# Nanobody design against an ATP synthase F1 delta/epsilon domain protein

The target is an ATP synthase F1 complex delta/epsilon subunit N-terminal domain-containing protein from a Bacillota bacterium.

Target sequence: MNNLFDVDIICDEKPTISFEATLINVKTSSGVRGIMANCDPVVAILIPSVIEIVKDNNRNKIRIGEGFLSFNKKATILVKDYEAI

Starting nanobody, numbered sequentially along the chain: QVQLQESGGGLVQAGGSLRLSCAASEHALGSSIMGWFRQAPGKEREFVAAIDLSGVLRYYADSVKGRFTISRDNAKRTQYLQMSSLKPEDTAVYYCAAASTSPRPWFDGVYAYWGQGTQVTVSS

In silico complex, binder last:
């Protein structure tokens, strides 16, 4: 069974990006974190970086500005800006 | 030459659902993002939703997030817009579009290919 979790990236003045992932790698103020479906709930400050998204054989990247991560079975990422790359 | 054909529009009561489909006539050279736009009479065309080539990243306008779901089936060269909890303000002509590459799929100017449009009418 794939351990998929839902992710929303929310940005003022831009569409919400929604996806499912098995892993996302994010850079927080305290270091790089990998988030998977079985992780404990976490809240973190995000610094400008590239989020790496893993699902099966697909790897996608989204550039973000500073923001905030809230994870509890689902990831909600609030950012000042984003660009899909 | 790529041609896009929408289907599934029609008349529906408020609170109802519709599923729009968009089929491509051939493999679109360089197409990597497919999207939906809509235009109501007297209004500017607005972004609704987009989906990347892999089907992983899905983009939603705030006005439809949580009510509409975009998906694609690359084997059938078709994308879908599942519309739920429809409101009278969703009434518009819905256009399917395709772009070869774009970091900003919500801008209609990045789309090279467009369908003819399908009418969706939501009555109260």
């Amino acid at each position: 069974m794939n351990n998929l979790f839902d992710v929303d990236i929310i940005c003022d003045e831009k569409p919400t990006i929604s996806f499912e992932a098995t892993l996302i790698n994010v850079k927080t103020s305290s270091g790089v974190r990998g988030i998977m479906a079985n992780c404990d709930p976490v809240v973190a400050i995000l610094i400008p970086s590239v989020i790496e998204i893993v699902k099966d054989n697909n790897r996608n990247k989204i550039r973000i500005g500073e923001g905030f991560l809230s994870f509890n079975k689902k990831a909600t990422i609030l950012v000042k800006d984003y660009e899909a790359i | 030459q790529v041609q896009l054909q929408e289907s599934g529009g029609g008349l529906v009561q408020a609170g109802g659902s519709l599923r729009l489909s968009c089929a491509a006539s051939e493999h679109a050279l360089g197409s990597s993002i497919m999207g939906w736009f809509r235009q109501a009479p007297g209004k500017e065309r607005e972004f609704v939703a987009a989906i990347d080539l892999s089907g992983v990243l899905r983009y939603y306008a705030d006005s439809v997030k949580g009510r509409f779901t975009i998906s694609r089936d690359n084997a059938k060269r078709t994308q879908y817009l599942q519309m739920s909890s429809l409101k009278p303000e969703d009434t518009a002509v819905y256009y399917c579009a395709a772009a070869s590459t774009s970091p900003r799929p919500w801008f209609d100017g990045v789309y090279a290919y467009w369908g003819q449009g399908t009418q969706v009418t939501v009555s109260s």

All structures and outcomes described here are computational predictions, and none comes from a laboratory measurement.

## 1. S54A and L57I

What do S54A and L57I do in the binder's CDR2?

Prediction: The mutant ranks far worse than the start, which remains the working design, meaning the best so far. Ser54 only grazes target Asn58 and Asn60, while Leu57 lies against target Ile17, Phe19 and Ile62. The mutant has no reliable pose. Isoleucine's earlier branch may fit poorly, but the two changes cannot be separated.

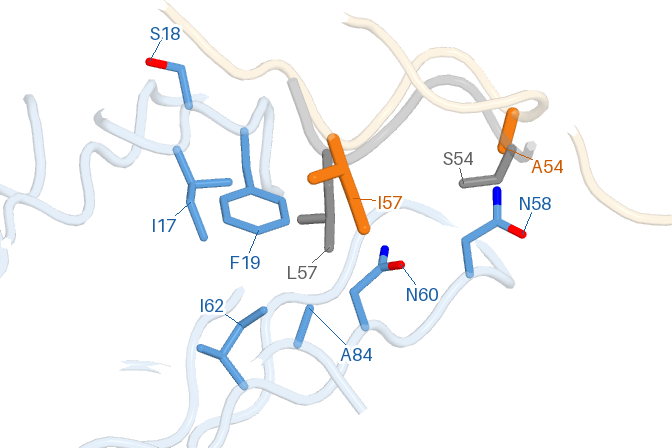
L57I and S54A near target Ile17, Phe19 and Asn60, with old side chains gray, new ones orange and target residues blue. Throughout, dashed lines are the polar contacts of just the one model drawn; the text goes by what most predictions agree on, which may be fewer bonds.

## 2. Y59L

How does Y59L, also in CDR2, fare alone?

Prediction: Computed binding drops sharply. Tyr59 rests on target Ile17, and with leucine no dependable complex emerges. Leucine is hydrophobic too, so the ring's size or flat shape probably matters.

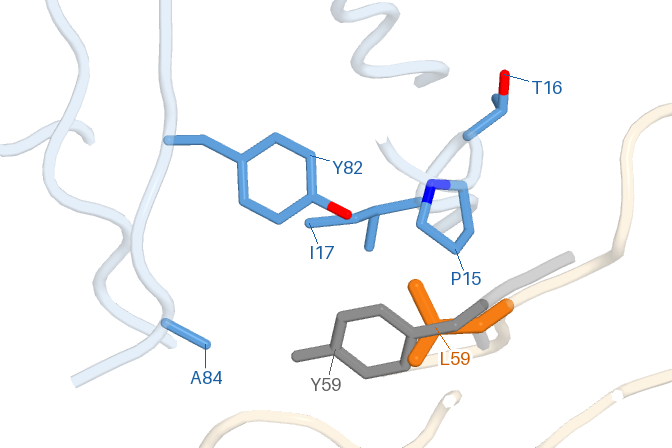
Y59L beside target Pro15, Ile17 and Tyr82.

## 3. S54A and Y59H

What happens when S54A accompanies Y59H?

Prediction: The mutant is predicted to bind much more weakly, and its placement is uncertain. Histidine keeps a ring but is smaller and more polar, so it may cover target Ile17 less well. The loss of Ser54's hydroxyl could also contribute.

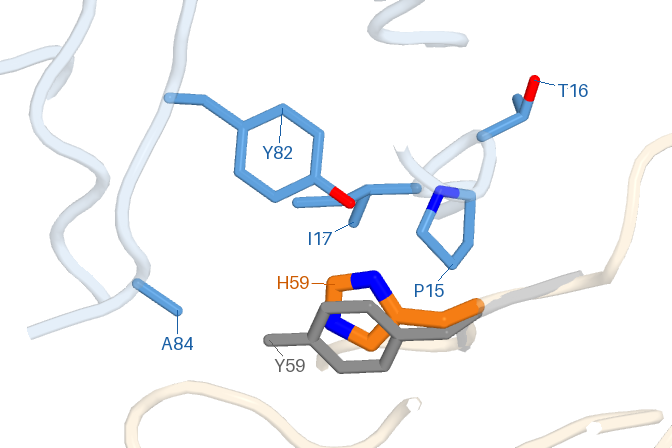
Y59H laid onto the earlier design's pose, near target Ile17 and Tyr82.

## 4. V56A and Y59R

What is the effect of V56A with Y59R?

Prediction: The pair ranks far worse and yields no trustworthy pose. Alanine trims the valine that touches target Asn58 and Asn60, and arginine brings charge to the position facing nonpolar target Ile17. Either could be costly.

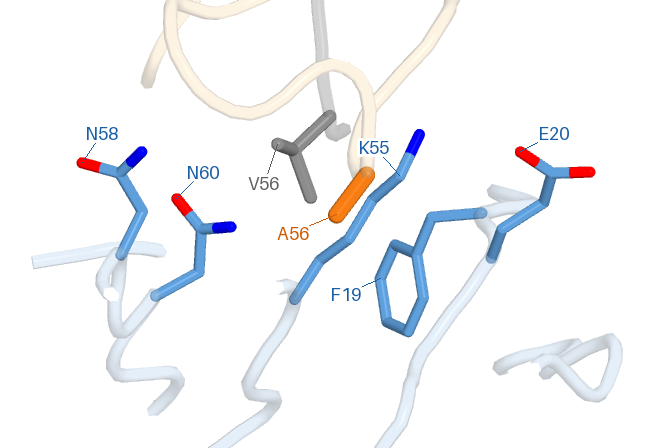
V56A near target Lys55, Asn58 and Asn60.

## 5. V56I and Y59L

How does V56I combine with Y59L?

Prediction: Computed binding goes far down, with no settled pose. Isoleucine adds a carbon beside target Asn58 and Asn60. Y59L alone already causes a large drop, so this shows only that Ile56 does not rescue it.

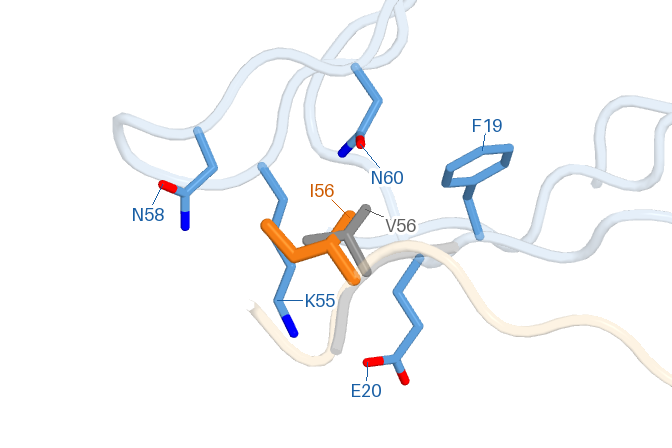
V56I near target Lys55, Asn58 and Asn60.

## 6. R58D and P103G

What follows from R58D in CDR2 and P103G in CDR3?

Prediction: Much weaker binding is predicted, and the pose is unreliable. Binder Arg58 hydrogen-bonds to target Ser18 backbone to backbone, while Pro103 has no lasting target contact. Those contacts do not explain the drop, though reversed charge or a looser CDR3 might.

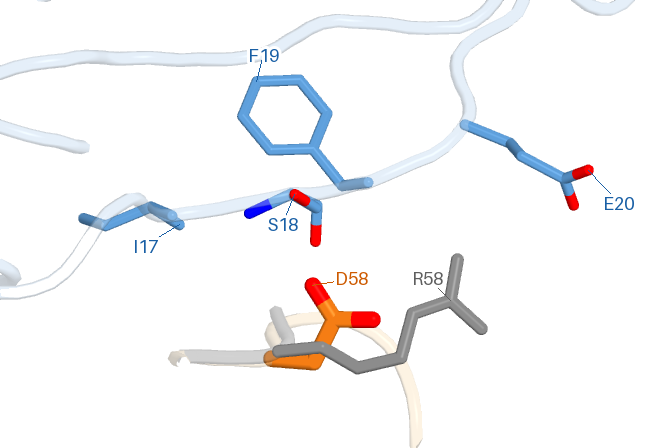
R58D laid onto the earlier design's pose, near target Ser18 and Glu20.

## 7. F107L

What does F107L do in CDR3?

Prediction: The mutant ranks better and becomes the working design. Neither phenylalanine nor leucine touches the target consistently, so contacts do not account for the gain. The smaller side chain may help the loop settle next to binder Trp106, which does touch it.

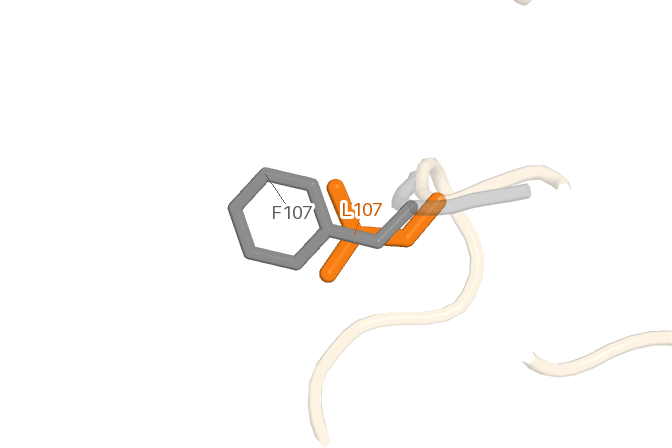
F107L, with no target residue close enough to draw.

## 8. D52N and S54D

How does CDR2 respond to D52N and S54D?

Prediction: The mutant is predicted to bind more tightly, and both changes join F107L in the working design. Asp52 and Ser54 only brush the target. Now Asn52 and Asp54 each hydrogen-bond to target Asn60, and Asp54 also leans on target Asn58. An asparagine amide both donates and accepts hydrogen bonds, which plausibly suits this pair, though neither change is tested alone.

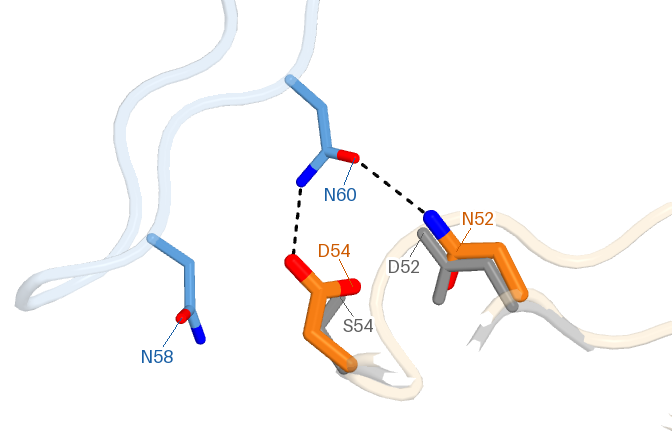
S54D and D52N with target Asn58 and Asn60.

## 9. N52T and L57F

What comes of N52T together with L57F?

Prediction: Computed binding goes down. Thr52 loses the hydrogen bond to target Asn60. Phe57 keeps leucine's contacts and adds target Ile53, but Asp54 lets go of target Asn58 and Asn60, and Val56 leaves target Asn58. The polar losses seem to outweigh the added hydrophobic contact.

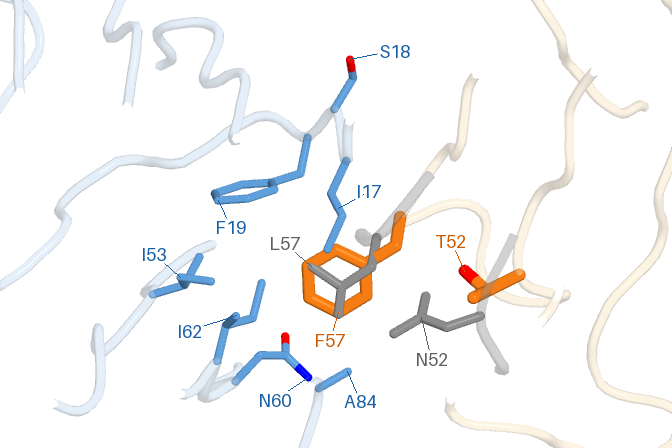
L57F and N52T near target Phe19, Ile53 and Asn60.

## 10. D54R and L57G

How do D54R and L57G affect the complex?

Prediction: The mutant ranks far worse. Arg54 only skims target Asn58, and Gly57, lacking a side chain, hardly meets the Ile17 and Phe19 surface that leucine covers. The hydrogen bonds to target Asn60 vanish, as do the contacts of Val56 with target Asn58 and Tyr60 with target Ser18. Both polar and hydrophobic anchoring appear to suffer.

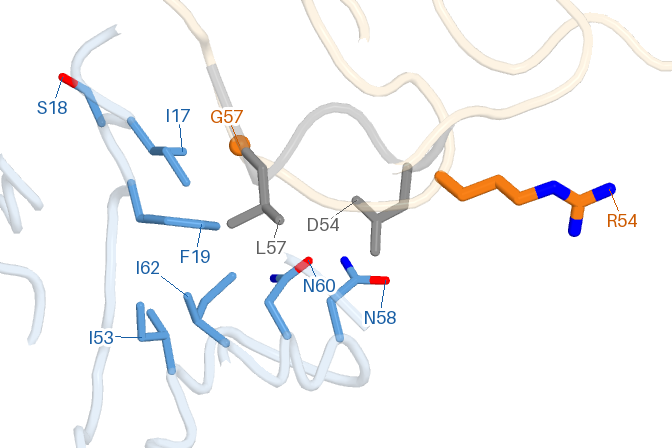
L57G and D54R near target Ile17, Phe19, Asn58 and Asn60.

## 11. D54G and Y59K

What about D54G with Y59K?

Prediction: Computed binding falls steeply, leaving no credible pose. Glycine removes the carboxylate that bonds to target Asn60, and lysine replaces the ring on target Ile17 with a flexible, charged chain. Both are plausible causes.

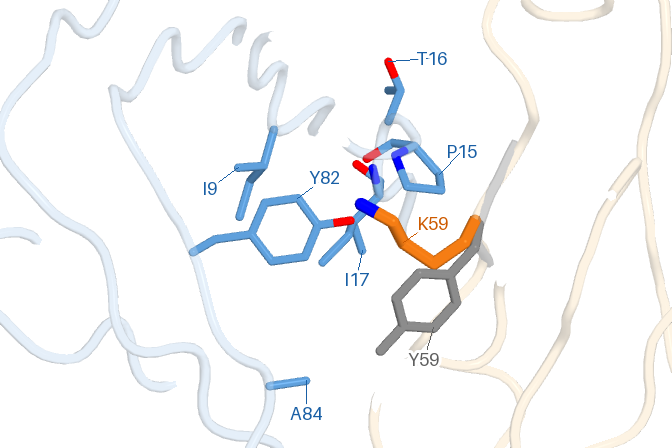
Y59K laid onto the earlier design's pose, near target Ile17 and Tyr82.

## 12. D54F and L57Y

What happens with the aromatic changes D54F and L57Y?

Prediction: The mutant is predicted to bind far more weakly and cannot be placed with confidence. Phenylalanine cannot reproduce Asp54's hydrogen bond to target Asn60, and tyrosine may be too bulky for leucine's place among target Ile17, Phe19 and Ile62.

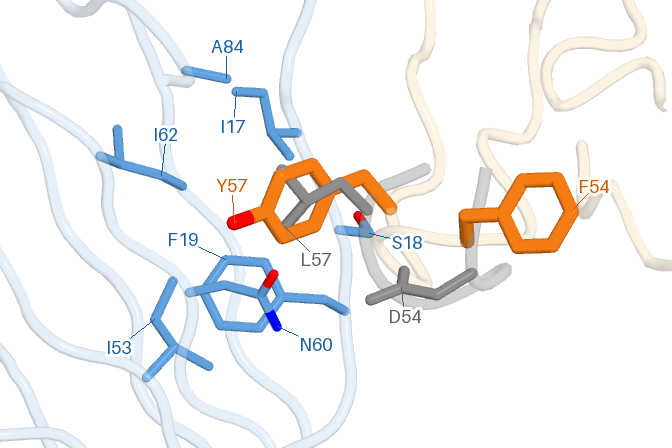
L57Y and D54F near target Phe19, Asn60 and Ile62.

## 13. V56P and L57Y

How does L57Y fare alongside V56P?

Prediction: It ranks far worse. Tyr57 reaches target Ile53 and Ala84 but leaves Asn60, and Pro56 keeps target Asn60 but loses Asn58. Asn52 and Asp54 lose their hydrogen bonds, and binder Arg104 sits near the similarly charged target Lys14. The larger ring or the rigid proline may pull CDR2 off the target's asparagines.

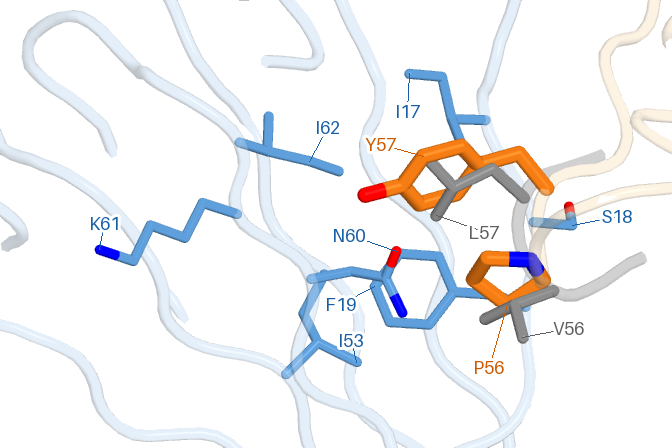
L57Y and V56P near target Phe19, Ile53 and Asn60.

## 14. N52F and Y59L

What results from N52F and Y59L?

Prediction: Computed binding goes down markedly, and no pose is dependable. Phe52 lacks the amide that bonds to target Asn60. Its own cost is unclear, since losing the tyrosine over target Ile17 was already damaging in the starting design.

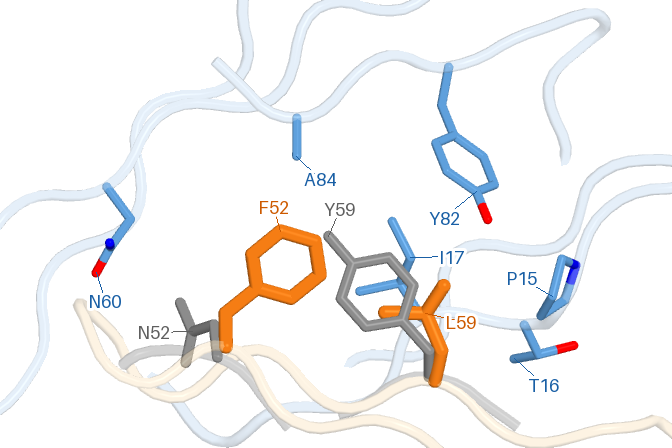
Y59L and N52F near target Ile17, Asn60 and Tyr82.

## 15. V56R

What does V56R do by itself?

Prediction: The mutant ranks far worse, with no reliable binding geometry. Valine fits against target Asn58 and Asn60. Arginine may be too long for that space, or be repelled by nearby target Lys55.

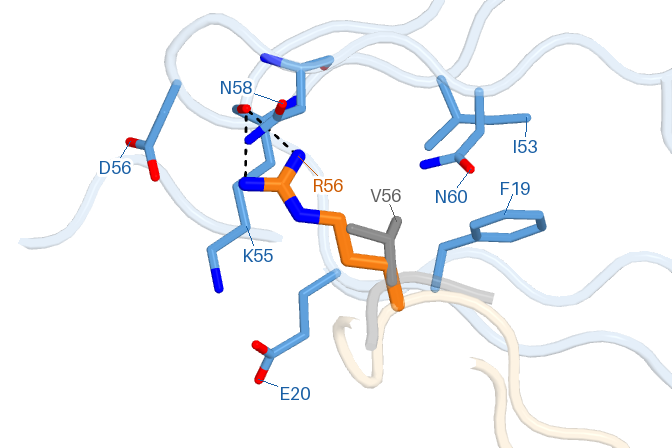
V56R near target Lys55, Asn58 and Asn60.

## 16. L57P and R58K

How do the neighboring changes L57P and R58K fare?

Prediction: Binding is predicted to be much weaker, and the pose is uncertain. Lysine keeps the charge and could still bond to the backbone of target Ser18. Proline is the likelier cause, because it shortens the side chain facing target Phe19 and constrains the backbone, but it is not tested alone.

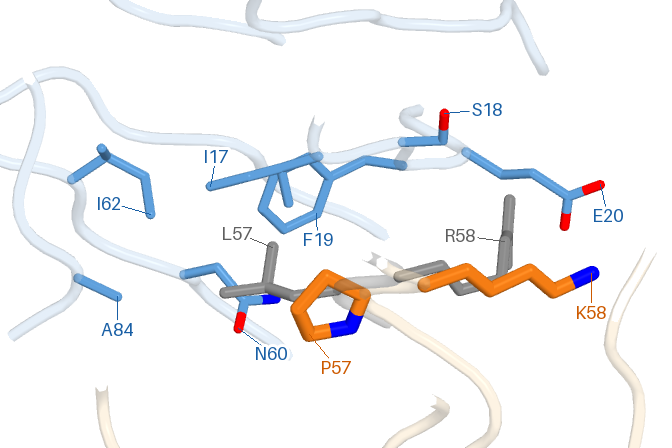
L57P and R58K near target Ile17, Ser18 and Phe19.

## 17. Y59I

What is the effect of Y59I?

Prediction: Computed binding plunges, and no convincing complex forms. Isoleucine, like leucine, cannot stand in for the tyrosine on target Ile17. This strengthens the inference that hydrophobicity alone is not enough here.

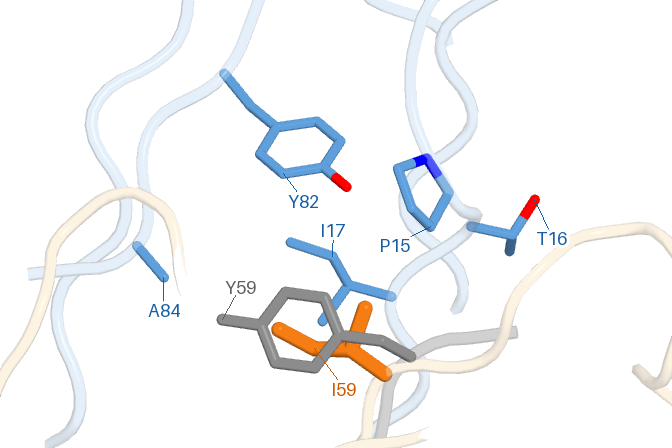
Y59I beside target Pro15, Ile17 and Tyr82.

## 18. S32Y and I33V

What do S32Y and I33V do in CDR1?

Prediction: The mutant ranks better, and both changes enter the working design. Neither position holds a steady target contact before or after. Elsewhere, Val56 gains target Lys55, and Arg104 meets target Glu83 while also approaching the positive Lys14. The pair may act indirectly by adjusting neighboring loops.

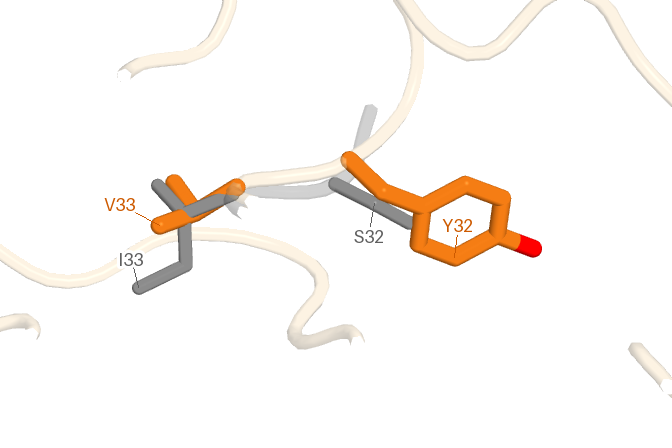
S32Y and I33V, with no target residue close enough to draw.

## 19. L57F

How does L57F behave on its own?

Prediction: The mutant is predicted to bind far more weakly. Phe57 retains leucine's contacts and adds target Ile53 and Ala84. However, Asn52 loses its hydrogen bond to target Asn60, Asp54 leaves target Asn58, and Val56 leaves target Lys55. The ring apparently gains hydrophobic contact by displacing the rest of CDR2.

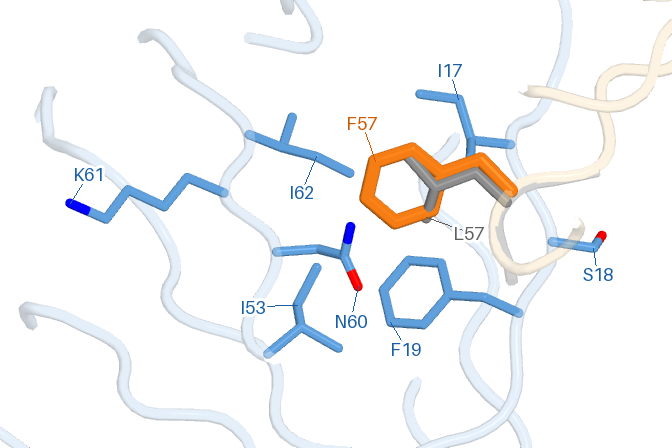
L57F near target Ile17, Phe19, Ile53 and Ile62.

## The resulting design

The best design overall is mutant 18, carrying S32Y, I33V, D52N, S54D and F107L. It ranks far better than the start, and its interface is predicted with confidence.

Final sequence: QVQLQESGGGLVQAGGSLRLSCAASEHALGSYVMGWFRQAPGKEREFVAAINLDGVLRYYADSVKGRFTISRDNAKRTQYLQMSSLKPEDTAVYYCAAASTSPRPWLDGVYAYWGQGTQVTVSS

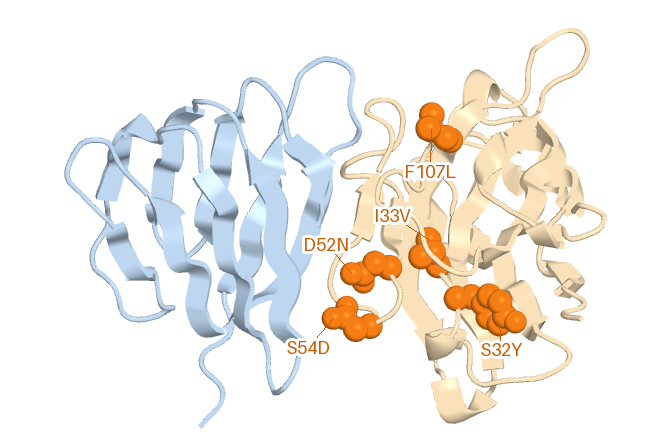
The whole final complex, with the target pale blue, the binder pale orange and side chains that differ from the start as orange spheres.

## What this target wants from a binder

The predictions favor a binder that runs along the target's strand from Thr16 to Phe19. Binder Arg58 and Tyr60 make backbone hydrogen bonds with target Ser18 and Thr16. Beside them, the preferred side chains are leucine at 57, against target Ile17, Phe19 and Ile62, and tyrosine at 59, over target Ile17.

Near target Asn58 and Asn60, the predictions favor short hydrogen-bonding side chains, as in the Asn52 and Asp54 pair, with a compact valine at 56. Tyr32, Val33 and Leu107 are favored without touching the target steadily.

Other modelled contacts are never tested by substitution. Binder Phe47 rests on target Pro15, and Trp106 meets target Lys14, Pro15 and Tyr82. Binder Lys65 and Arg104 form salt bridges with target Asp8 and Glu83, respectively.

The clearest changes to avoid, each predicted to be costly alone, are leucine or isoleucine at 59, arginine at 56 and phenylalanine at 57. Every mutant that replaces Leu57 or Tyr59 ranks worse, and extra hydrophobic contact is not favored when it costs the hydrogen bonds to target Asn60.